# Designing a minibinder against a Methylophaga starvation-inducible protein

The target is the starvation-inducible protein from an unclassified Methylophaga.

Target sequence: MKNLLYFFVIFISACSTNNQLHSAIQFPPEQDVTLAHVLLENSGHYVGQTVRWGGKIINVSNQQGELAVEVEQFPLNRYGFPLQKLGSNGRFIAQGITNITAETLQPGLFITFSAMIDSETTKTIKRKDTVLPILKVQQSHLWPYRIANGKAYPSTGQEYQHHYMHMPSNY

Starting binder sequence: EYTEDDVEDIYLLIFEVADAGSPEKKKELKQKLKDKIKKLGIDEDDPVFKNIMAIFQAIKGPEGAQELLKMLQ

Structure prediction before any mutation:
Amino acid sequence: MKNLLYFFVIFISACSTNNQLHSAIQFPPEQDVTLAHVLLENSGHYVGQTVRWGGKIINVSNQQGELAVEVEQFPLNRYGFPLQKLGSNGRFIAQGITNITAETLQPGLFITFSAMIDSETTKTIKRKDTVLPILKVQQSHLWPYRIANGKAYPSTGQEYQHHYMHMPSNY
Amino acid sequence: EYTEDDVEDIYLLIFEVADAGSPEKKKELKQKLKDKIKKLGIDEDDPVFKNIMAIFQAIKGPEGAQELLKMLQ
Repeated sequence: MKNLLYFFVIFISACSTNNQLHSAIQFPPEQDVTLAHVLLENSGHYVGQTVRWGGKIINVSNQQGELAVEVEQFPLNRYGFPLQKLGSNGRFIAQGITNITAETLQPGLFITFSAMIDSETTKTIKRKDTVLPILKVQQSHLWPYRIANGKAYPSTGQEYQHHYMHMPSNY
Repeated sequence: EYTEDDVEDIYLLIFEVADAGSPEKKKELKQKLKDKIKKLGIDEDDPVFKNIMAIFQAIKGPEGAQELLKMLQ
């Protein structure tokens, strides 16, 4: 009987699109240093360390097939979903996105990464030089949640999507 | 009909349903979710409904999403 129930679970999973969270997105690494903490210290100290960070996509770049996003970081709930209402601690850049197409990535979408701190860059934001850590992506999850112009949009996520978001946002 | 804040509230309620520590609280929260979806006129063809199902599947798997779908119908 238990083997029959196990068979039913496997069969049901095989008949549907399974977009269940990767464990690296659902669970933080043991030493998940925060963006705020990285910005207070020398970011070189944390190079090579894996973090689980996420937020709202601000810009998308695709330079010769390498996808990168600039993200306004928000605190995550325990499932890795960004909580915009808790406010941002800054921005980061995620490079080397491989499991999401450039057409699907758009500003306003919520995304979460398991990624390794690689380096940093400086960008002028509202007339202030601002340090942005650069991450090398290991895993990513694009949430089916986008806010733009006061509206929520269905994402082009893989779960229930019938059409694609057609434009990278970095034109 | 519904606003950006309404959608965000629905999404946060999904996570409350997922985190409920007792069957009684979980049932209460699922009913609250159902009532809010109905009040806002969100039917199964609405992109927001599809997103609700996608989020719940991501955190609870396809079996959990099917259970939610049956309850929301």

All structures and binding outcomes here are computed predictions, not laboratory measurements.

1. The first candidate carries F15I and A58G, and it scores far below the starting design, which remains the incumbent. In that design, the binder's Phe15 in helix 1 rests against the target's Tyr79 and Phe81, while its Ala58 in helix 3 touches target Leu21 and shares a backbone hydrogen bond with it. The candidate cannot be placed reliably on the target. Losing an aromatic ring or loosening a helix with glycine could each be responsible.

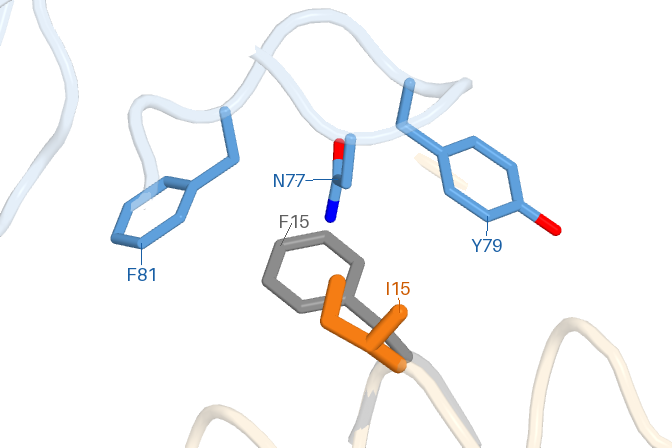
F15I on the incumbent's pose, with the old side chain gray, the new one orange, and target Asn77, Tyr79 and Phe81 blue. Throughout, dashed lines are the polar contacts of just the one model drawn; the description keeps to bonds found in a majority of the models.

2. E4D with I55M is predicted to be helpful. In helix 1, Asp4 keeps the glutamate's contact with target Ile147 and adds a hydrogen bond to the backbone of Ala148. In helix 3, Ile55 meets only target Pro144, whereas methionine also reaches Phe81 and Trp143. The binder shifts, bringing its Leu12 against target Phe81 and its Gln57 into a hydrogen bond with Asn19. Either mutation could supply the gain, and both carry forward in the new incumbent.

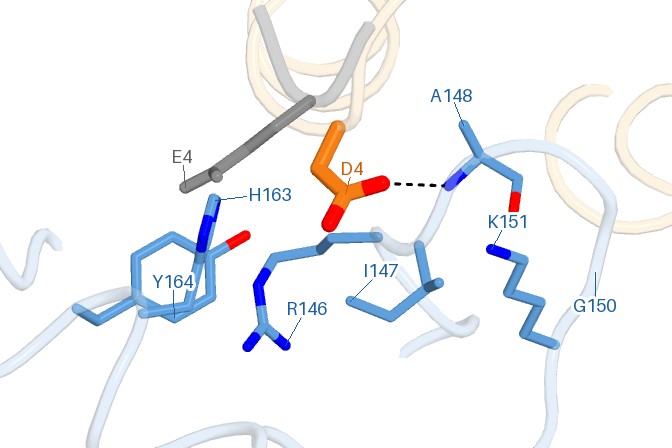
E4D beside target Arg146, Ile147 and Ala148.

3. Pairing M55I with P62E is disfavored by the calculation. The restored isoleucine keeps target Pro144 but gives up Phe81 and Trp143, while binder position 62, in helix 4, only grazes the target with either residue. The pose moves, and the binder's Val7, Leu12 and Gln57 lose their contacts with Arg146, Phe81 and Asn19. The cost cannot be assigned to one mutation, and neither is kept.

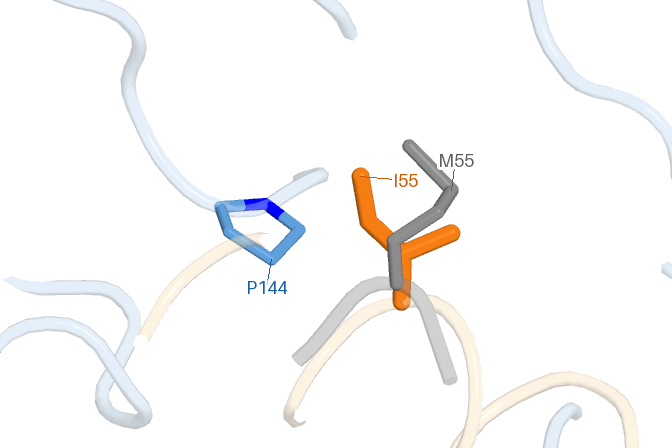
M55I next to target Pro144, with the old binder laid onto the new pose.

4. A18L and A58E together are far inferior by the score. Leu18, in helix 1, stays on target Tyr79 and adds a hydrogen bond through its backbone. Glu58 abandons target Leu21 to hydrogen-bond with His141 and lean on Pro144, and the binder's Val7, Leu12 and Gln57 again lose their partners. The new bonds seem to be poor compensation for the arrangement they replace.

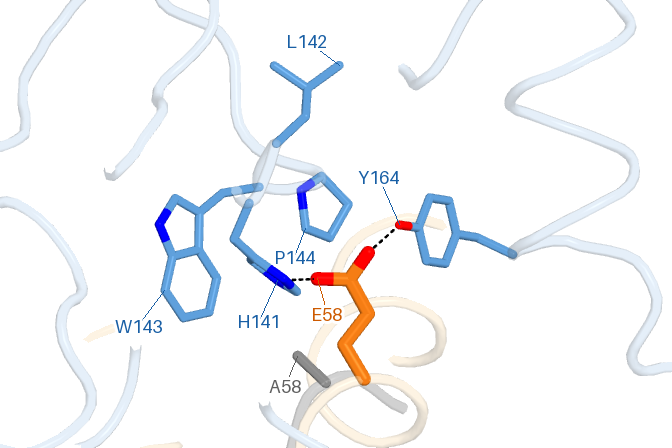
A58E near target His141, Trp143 and Pro144, with the old binder overlaid on the new pose.

5. The next candidate combines A18L with A54G and is expected to reduce affinity sharply. Leucine touches target Tyr79, as alanine does. In helix 3, Gly54 lacks the methyl group with which Ala54 meets target Pro144, and the shifted binder loses packing at Asp4, Val7 and Leu12. Leu18 is a suspect because it also appears in candidate 4, but glycine's low helix propensity may contribute.

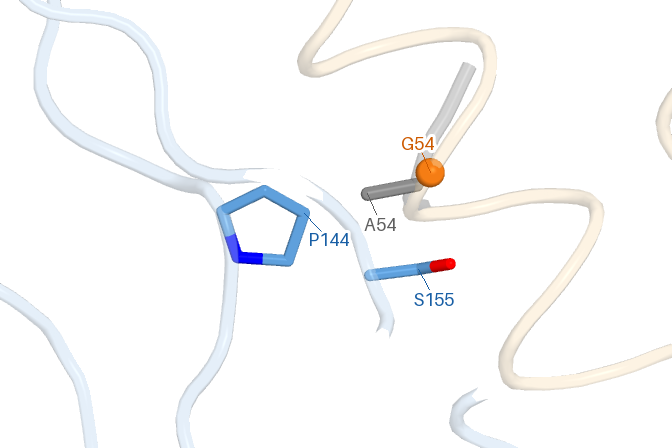
A54G by target Pro144 and Ser155, with the old binder placed in the new pose.

6. Y11V plus K50F is predicted to be very harmful. Tyr11, in helix 1, lies against target Pro144 and Arg146 and hydrogen-bonds to the backbone of Tyr145. Valine touches Phe81 and Tyr145 but has no hydroxyl to offer. In helix 3, Phe50 finds target Gln161 and Met165 where lysine has no lasting partner, yet the binder's Leu12 and Ala58 lose their packing. Extra hydrophobic contact elsewhere apparently does not make up for these losses.

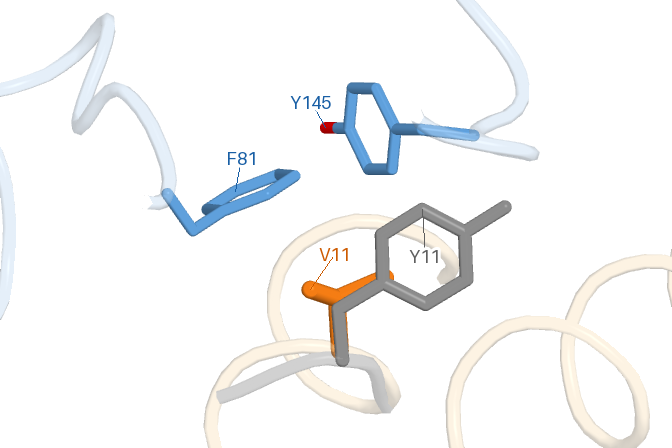
Y11V with target Phe81 and Tyr145, the old binder overlaid on the new pose.

7. With E8N and F15V, the design scores far below the incumbent. No dependable complex emerges, so only the old contacts offer clues: binder Glu8 lies along target Arg146, and Phe15 nestles among the target's Tyr79, Phe81 and Trp143. Valine is probably too small to span those rings, though removing a negative charge near arginine could matter too.

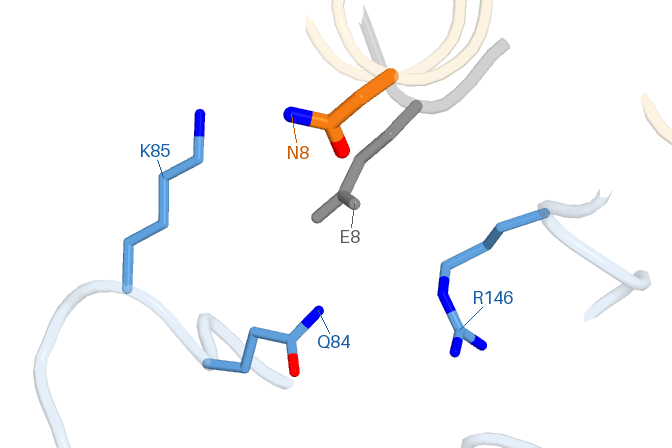
E8N on the incumbent's pose, near target Gln84, Lys85 and Arg146.

8. The calculation strongly disfavors F15I combined with A18F. Both original side chains touch target Tyr79, so this candidate in effect moves a phenyl ring one turn along helix 1. Its placement on the target is uncertain, which suggests that a ring at position 18 cannot stand in for one at 15.

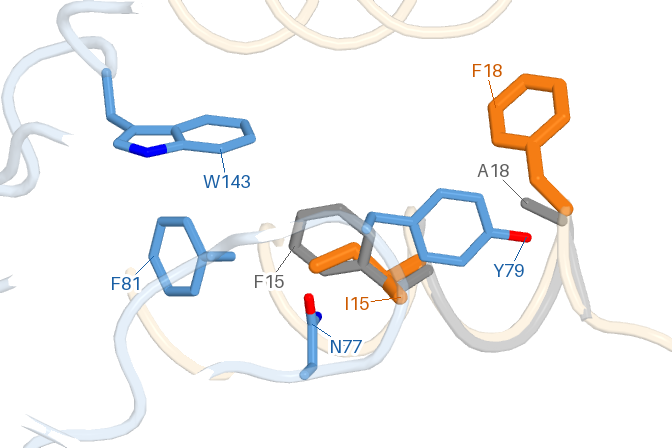
F15I and A18F on the incumbent's pose, with target Tyr79, Phe81 and Trp143.

9. E8F and M55Q are expected to reduce affinity greatly. The first removes the acid beside target Arg146, and the second puts a polar amide where methionine meets target Phe81, Trp143 and Pro144. Both look like chemical mismatches, but there is no trustworthy pose in which to tell their effects apart.

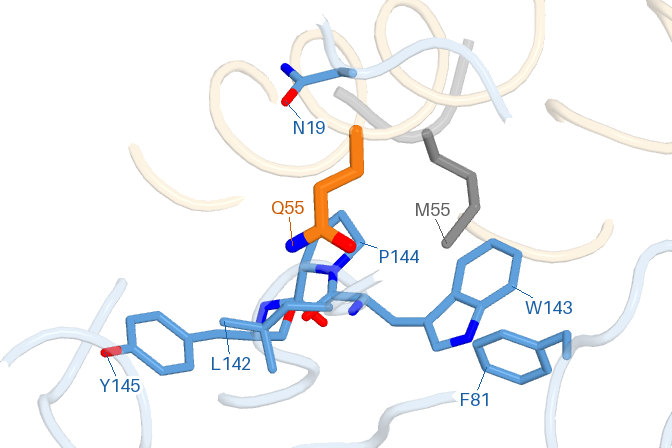
M55Q on the incumbent's pose, among target Phe81, Trp143 and Pro144.

10. A candidate bearing D4N and V7T is far inferior by the score. Asn4 retains the contact with target Ile147 and the hydrogen bond to Ala148, and Thr7 sits on target Arg146 as valine does. The contacts do not explain the drop. The lost charge or the added polarity in this part of helix 1 might play a role.

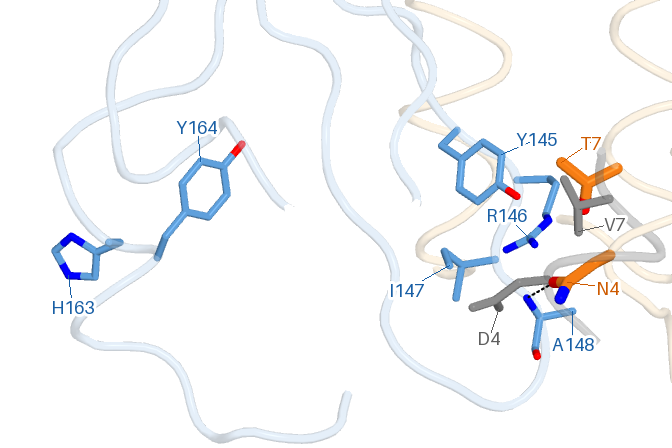
D4N and V7T alongside target Arg146, Ile147 and Ala148.

11. I59T with K60V, both in helix 3, is predicted to be highly harmful. In the incumbent, Ile59 only brushes target Tyr79 and Lys60 only brushes Gln20, yet the candidate has no well-defined binding position. Such light contacts hardly account for this. Two adjacent beta-branched residues may strain the helix.

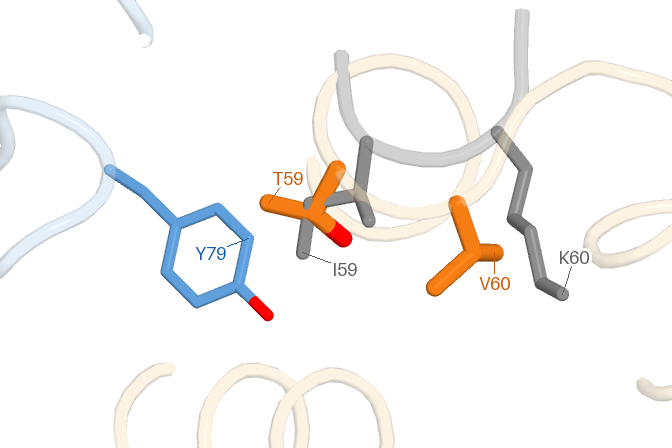
I59T and K60V on the incumbent's pose, near target Tyr79.

12. Introducing L12N and M55V gives a design that scores far below the incumbent. Both Leu12 and Met55 touch target Phe81 beforehand. Afterward, Asn12 has no stable partner and Val55 reaches only target Pro144. A plausible reading is that Phe81 loses too much hydrophobic cover when both side chains withdraw.

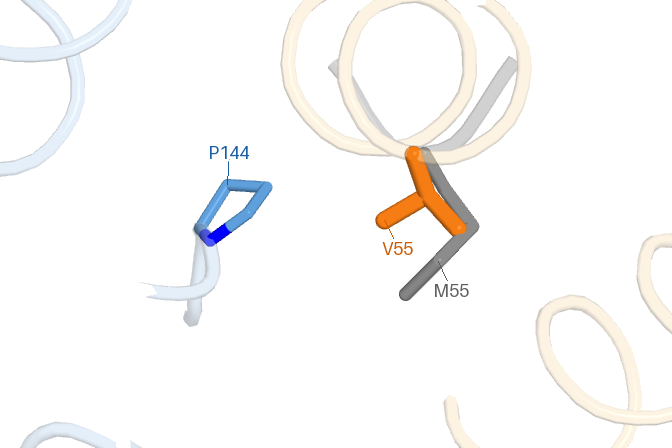
M55V beside target Pro144, with the old binder laid onto the new pose.

13. D4N returns with L12I, and the pair is disfavored by the calculation, though less severely than candidate 10. Asn4 touches target Arg146 and Ile147 but this time lacks the bond to Ala148. Ile12 leaves target Phe81 and merely skims Leu83, hinting that side-chain shape matters here as well as hydrophobicity. A new salt bridge from binder Glu8 to Arg146 does not rescue the candidate.

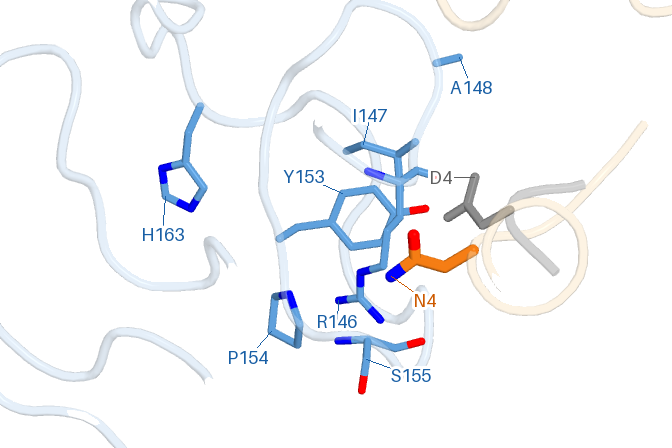
D4N with target Arg146, Ile147 and Ala148.

14. Y11M and P47A are expected to reduce affinity substantially. Met11 touches target Tyr145 without making tyrosine's hydrogen bond to its backbone, and Ala47, in helix 3, loses proline's faint contact with target Gly150. The binder's Val7, Leu12 and Gln57 also lose contacts as the pose changes. Together with candidate 6, this points to a role for Tyr11, although neither candidate isolates it.

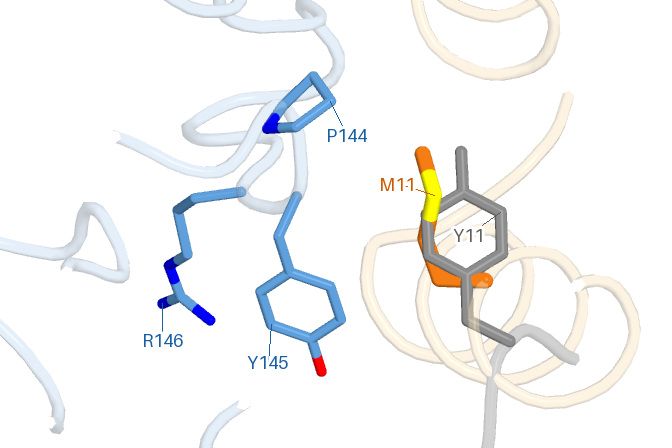
Y11M against target Pro144, Tyr145 and Arg146.

15. V48P plus A58P scores far below the incumbent. Val48 has only a glancing contact with target Ile147, but Ala58 pairs its backbone with that of target Leu21. Proline has no amide hydrogen and tends to break helices, so two of them may distort helix 3. That would fit the absence of a reliable complex.

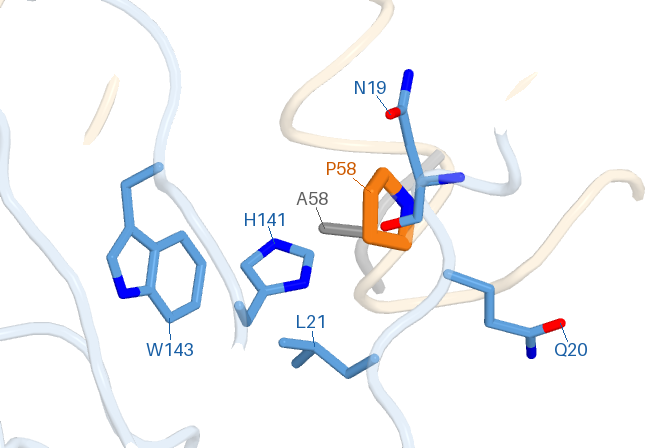
A58P on the incumbent's pose, near target Asn19, Gln20 and Leu21.

16. The combination of F15A and A54L is strongly disfavored by the calculation. Ala15 removes the ring that meets target Tyr79, Phe81 and Trp143, while Leu54 adds bulk where alanine already touches target Pro144. A cavity at one site and crowding at the other are plausible, but the modelled complex is too uncertain to show either.

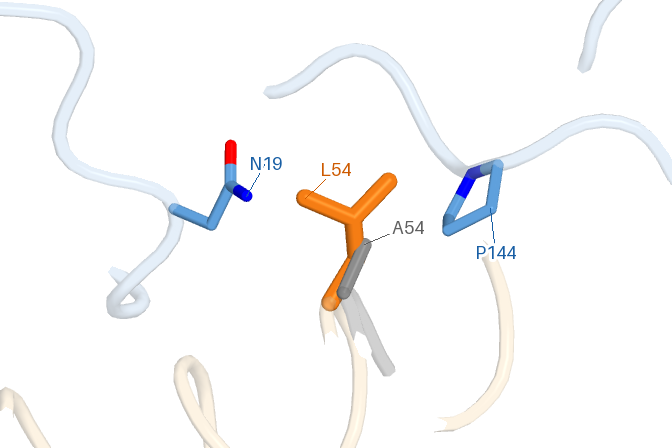
A54L on the incumbent's pose, with target Asn19 and Pro144.

17. Y2R and G61N, both in binder loops, are predicted to be very harmful. Tyr2 rests on target Ala148, which arginine scarcely reaches, and Asn61 loses glycine's marginal contact with target Gln20. In the altered pose, binder Leu12 comes off Phe81 and Ala58 no longer nestles against Leu21. Loop mutations may therefore affect how the helices sit.

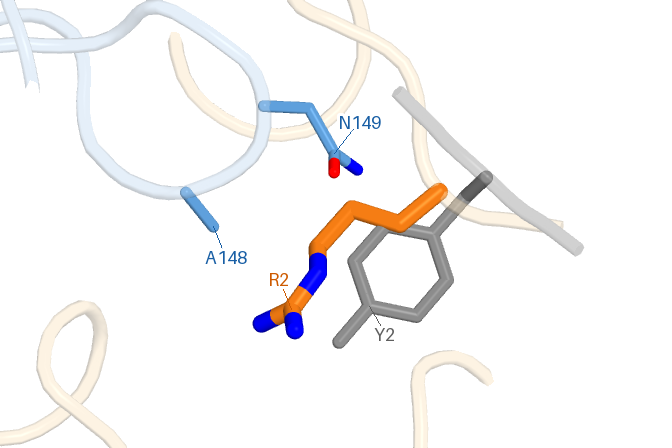
Y2R next to target Ala148 and Asn149.

18. D19E with M55I scores above the incumbent and replaces it. In helix 1, Asp19 forms a salt bridge with target Arg78 and a hydrogen bond with Tyr79, whereas the longer Glu19 simply lies against both. Ile55 again touches only target Pro144. As the binder resettles, its Glu8 gains contact with Lys85 and a salt bridge to Arg146, and its Phe15 reaches Asn77, although Ala54 and Gln57 lose contacts. Unlike in candidate 3, Leu12 stays on target Phe81. The contrast suggests that Glu19 helps, that Glu62 hurts, or both.

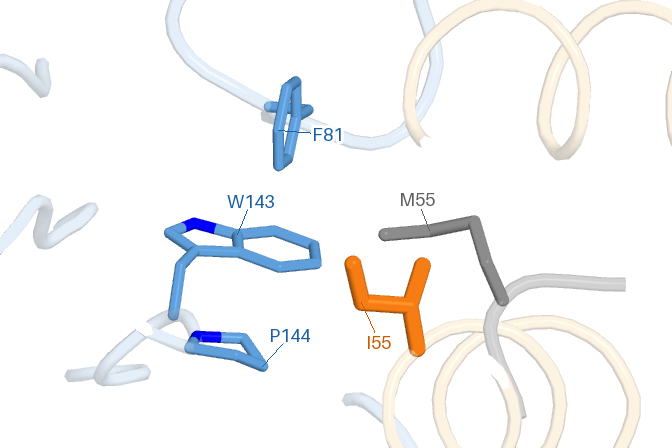
M55I with target Phe81, Trp143 and Pro144.

Candidate 18 is the best design overall, with a confidently predicted interface, and it scores far above the start. Because position 55 has returned to isoleucine, its only net mutations are E4D and D19E.

Final binder sequence: EYTDDDVEDIYLLIFEVAEAGSPEKKKELKQKLKDKIKKLGIDEDDPVFKNIMAIFQAIKGPEGAQELLKMLQ

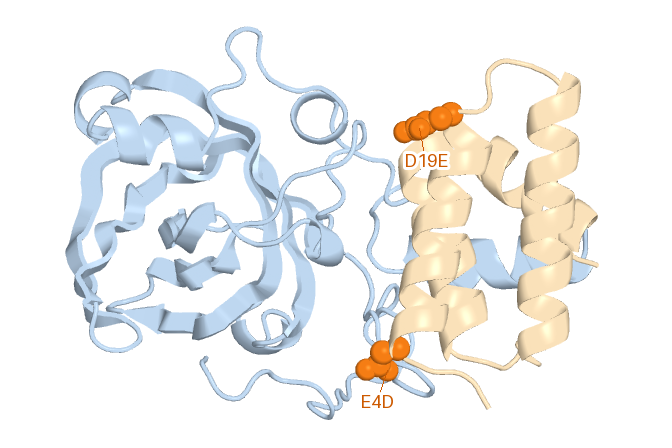
The final complex, with the target pale blue, the binder pale orange, and the side chains changed by E4D and D19E as orange spheres.

The predictions favor a binder whose first helix covers the target's aromatic residues. Phe15 meets target Tyr79, Phe81 and Trp143, Leu12 adds cover on Phe81, and Tyr11 combines ring packing with a hydrogen bond to the Tyr145 backbone. Every candidate that replaces one of these three scores lower, though always with a second mutation present. Around them, the favored side chains are largely acidic: Asp4 at the target's Ala148 backbone, Glu8 and Asp9 in salt bridges with Arg146 and Lys85, and Glu19 against Arg78 and Tyr79.

In helix 3, the favored design uses Asn51 to hydrogen-bond with the backbone of target Tyr153, a hydrophobic residue at 55 to cover Pro144, and a small Ala58 to sit close to Leu21. Isoleucine or methionine can serve at 55, depending on the accompanying mutations. The predictions argue against combinations that shrink the binder's aromatic residues, add bulk at 18 or 54, put polar side chains at 7, 12, 55 or 59, or bring new glycines or prolines into helix 3.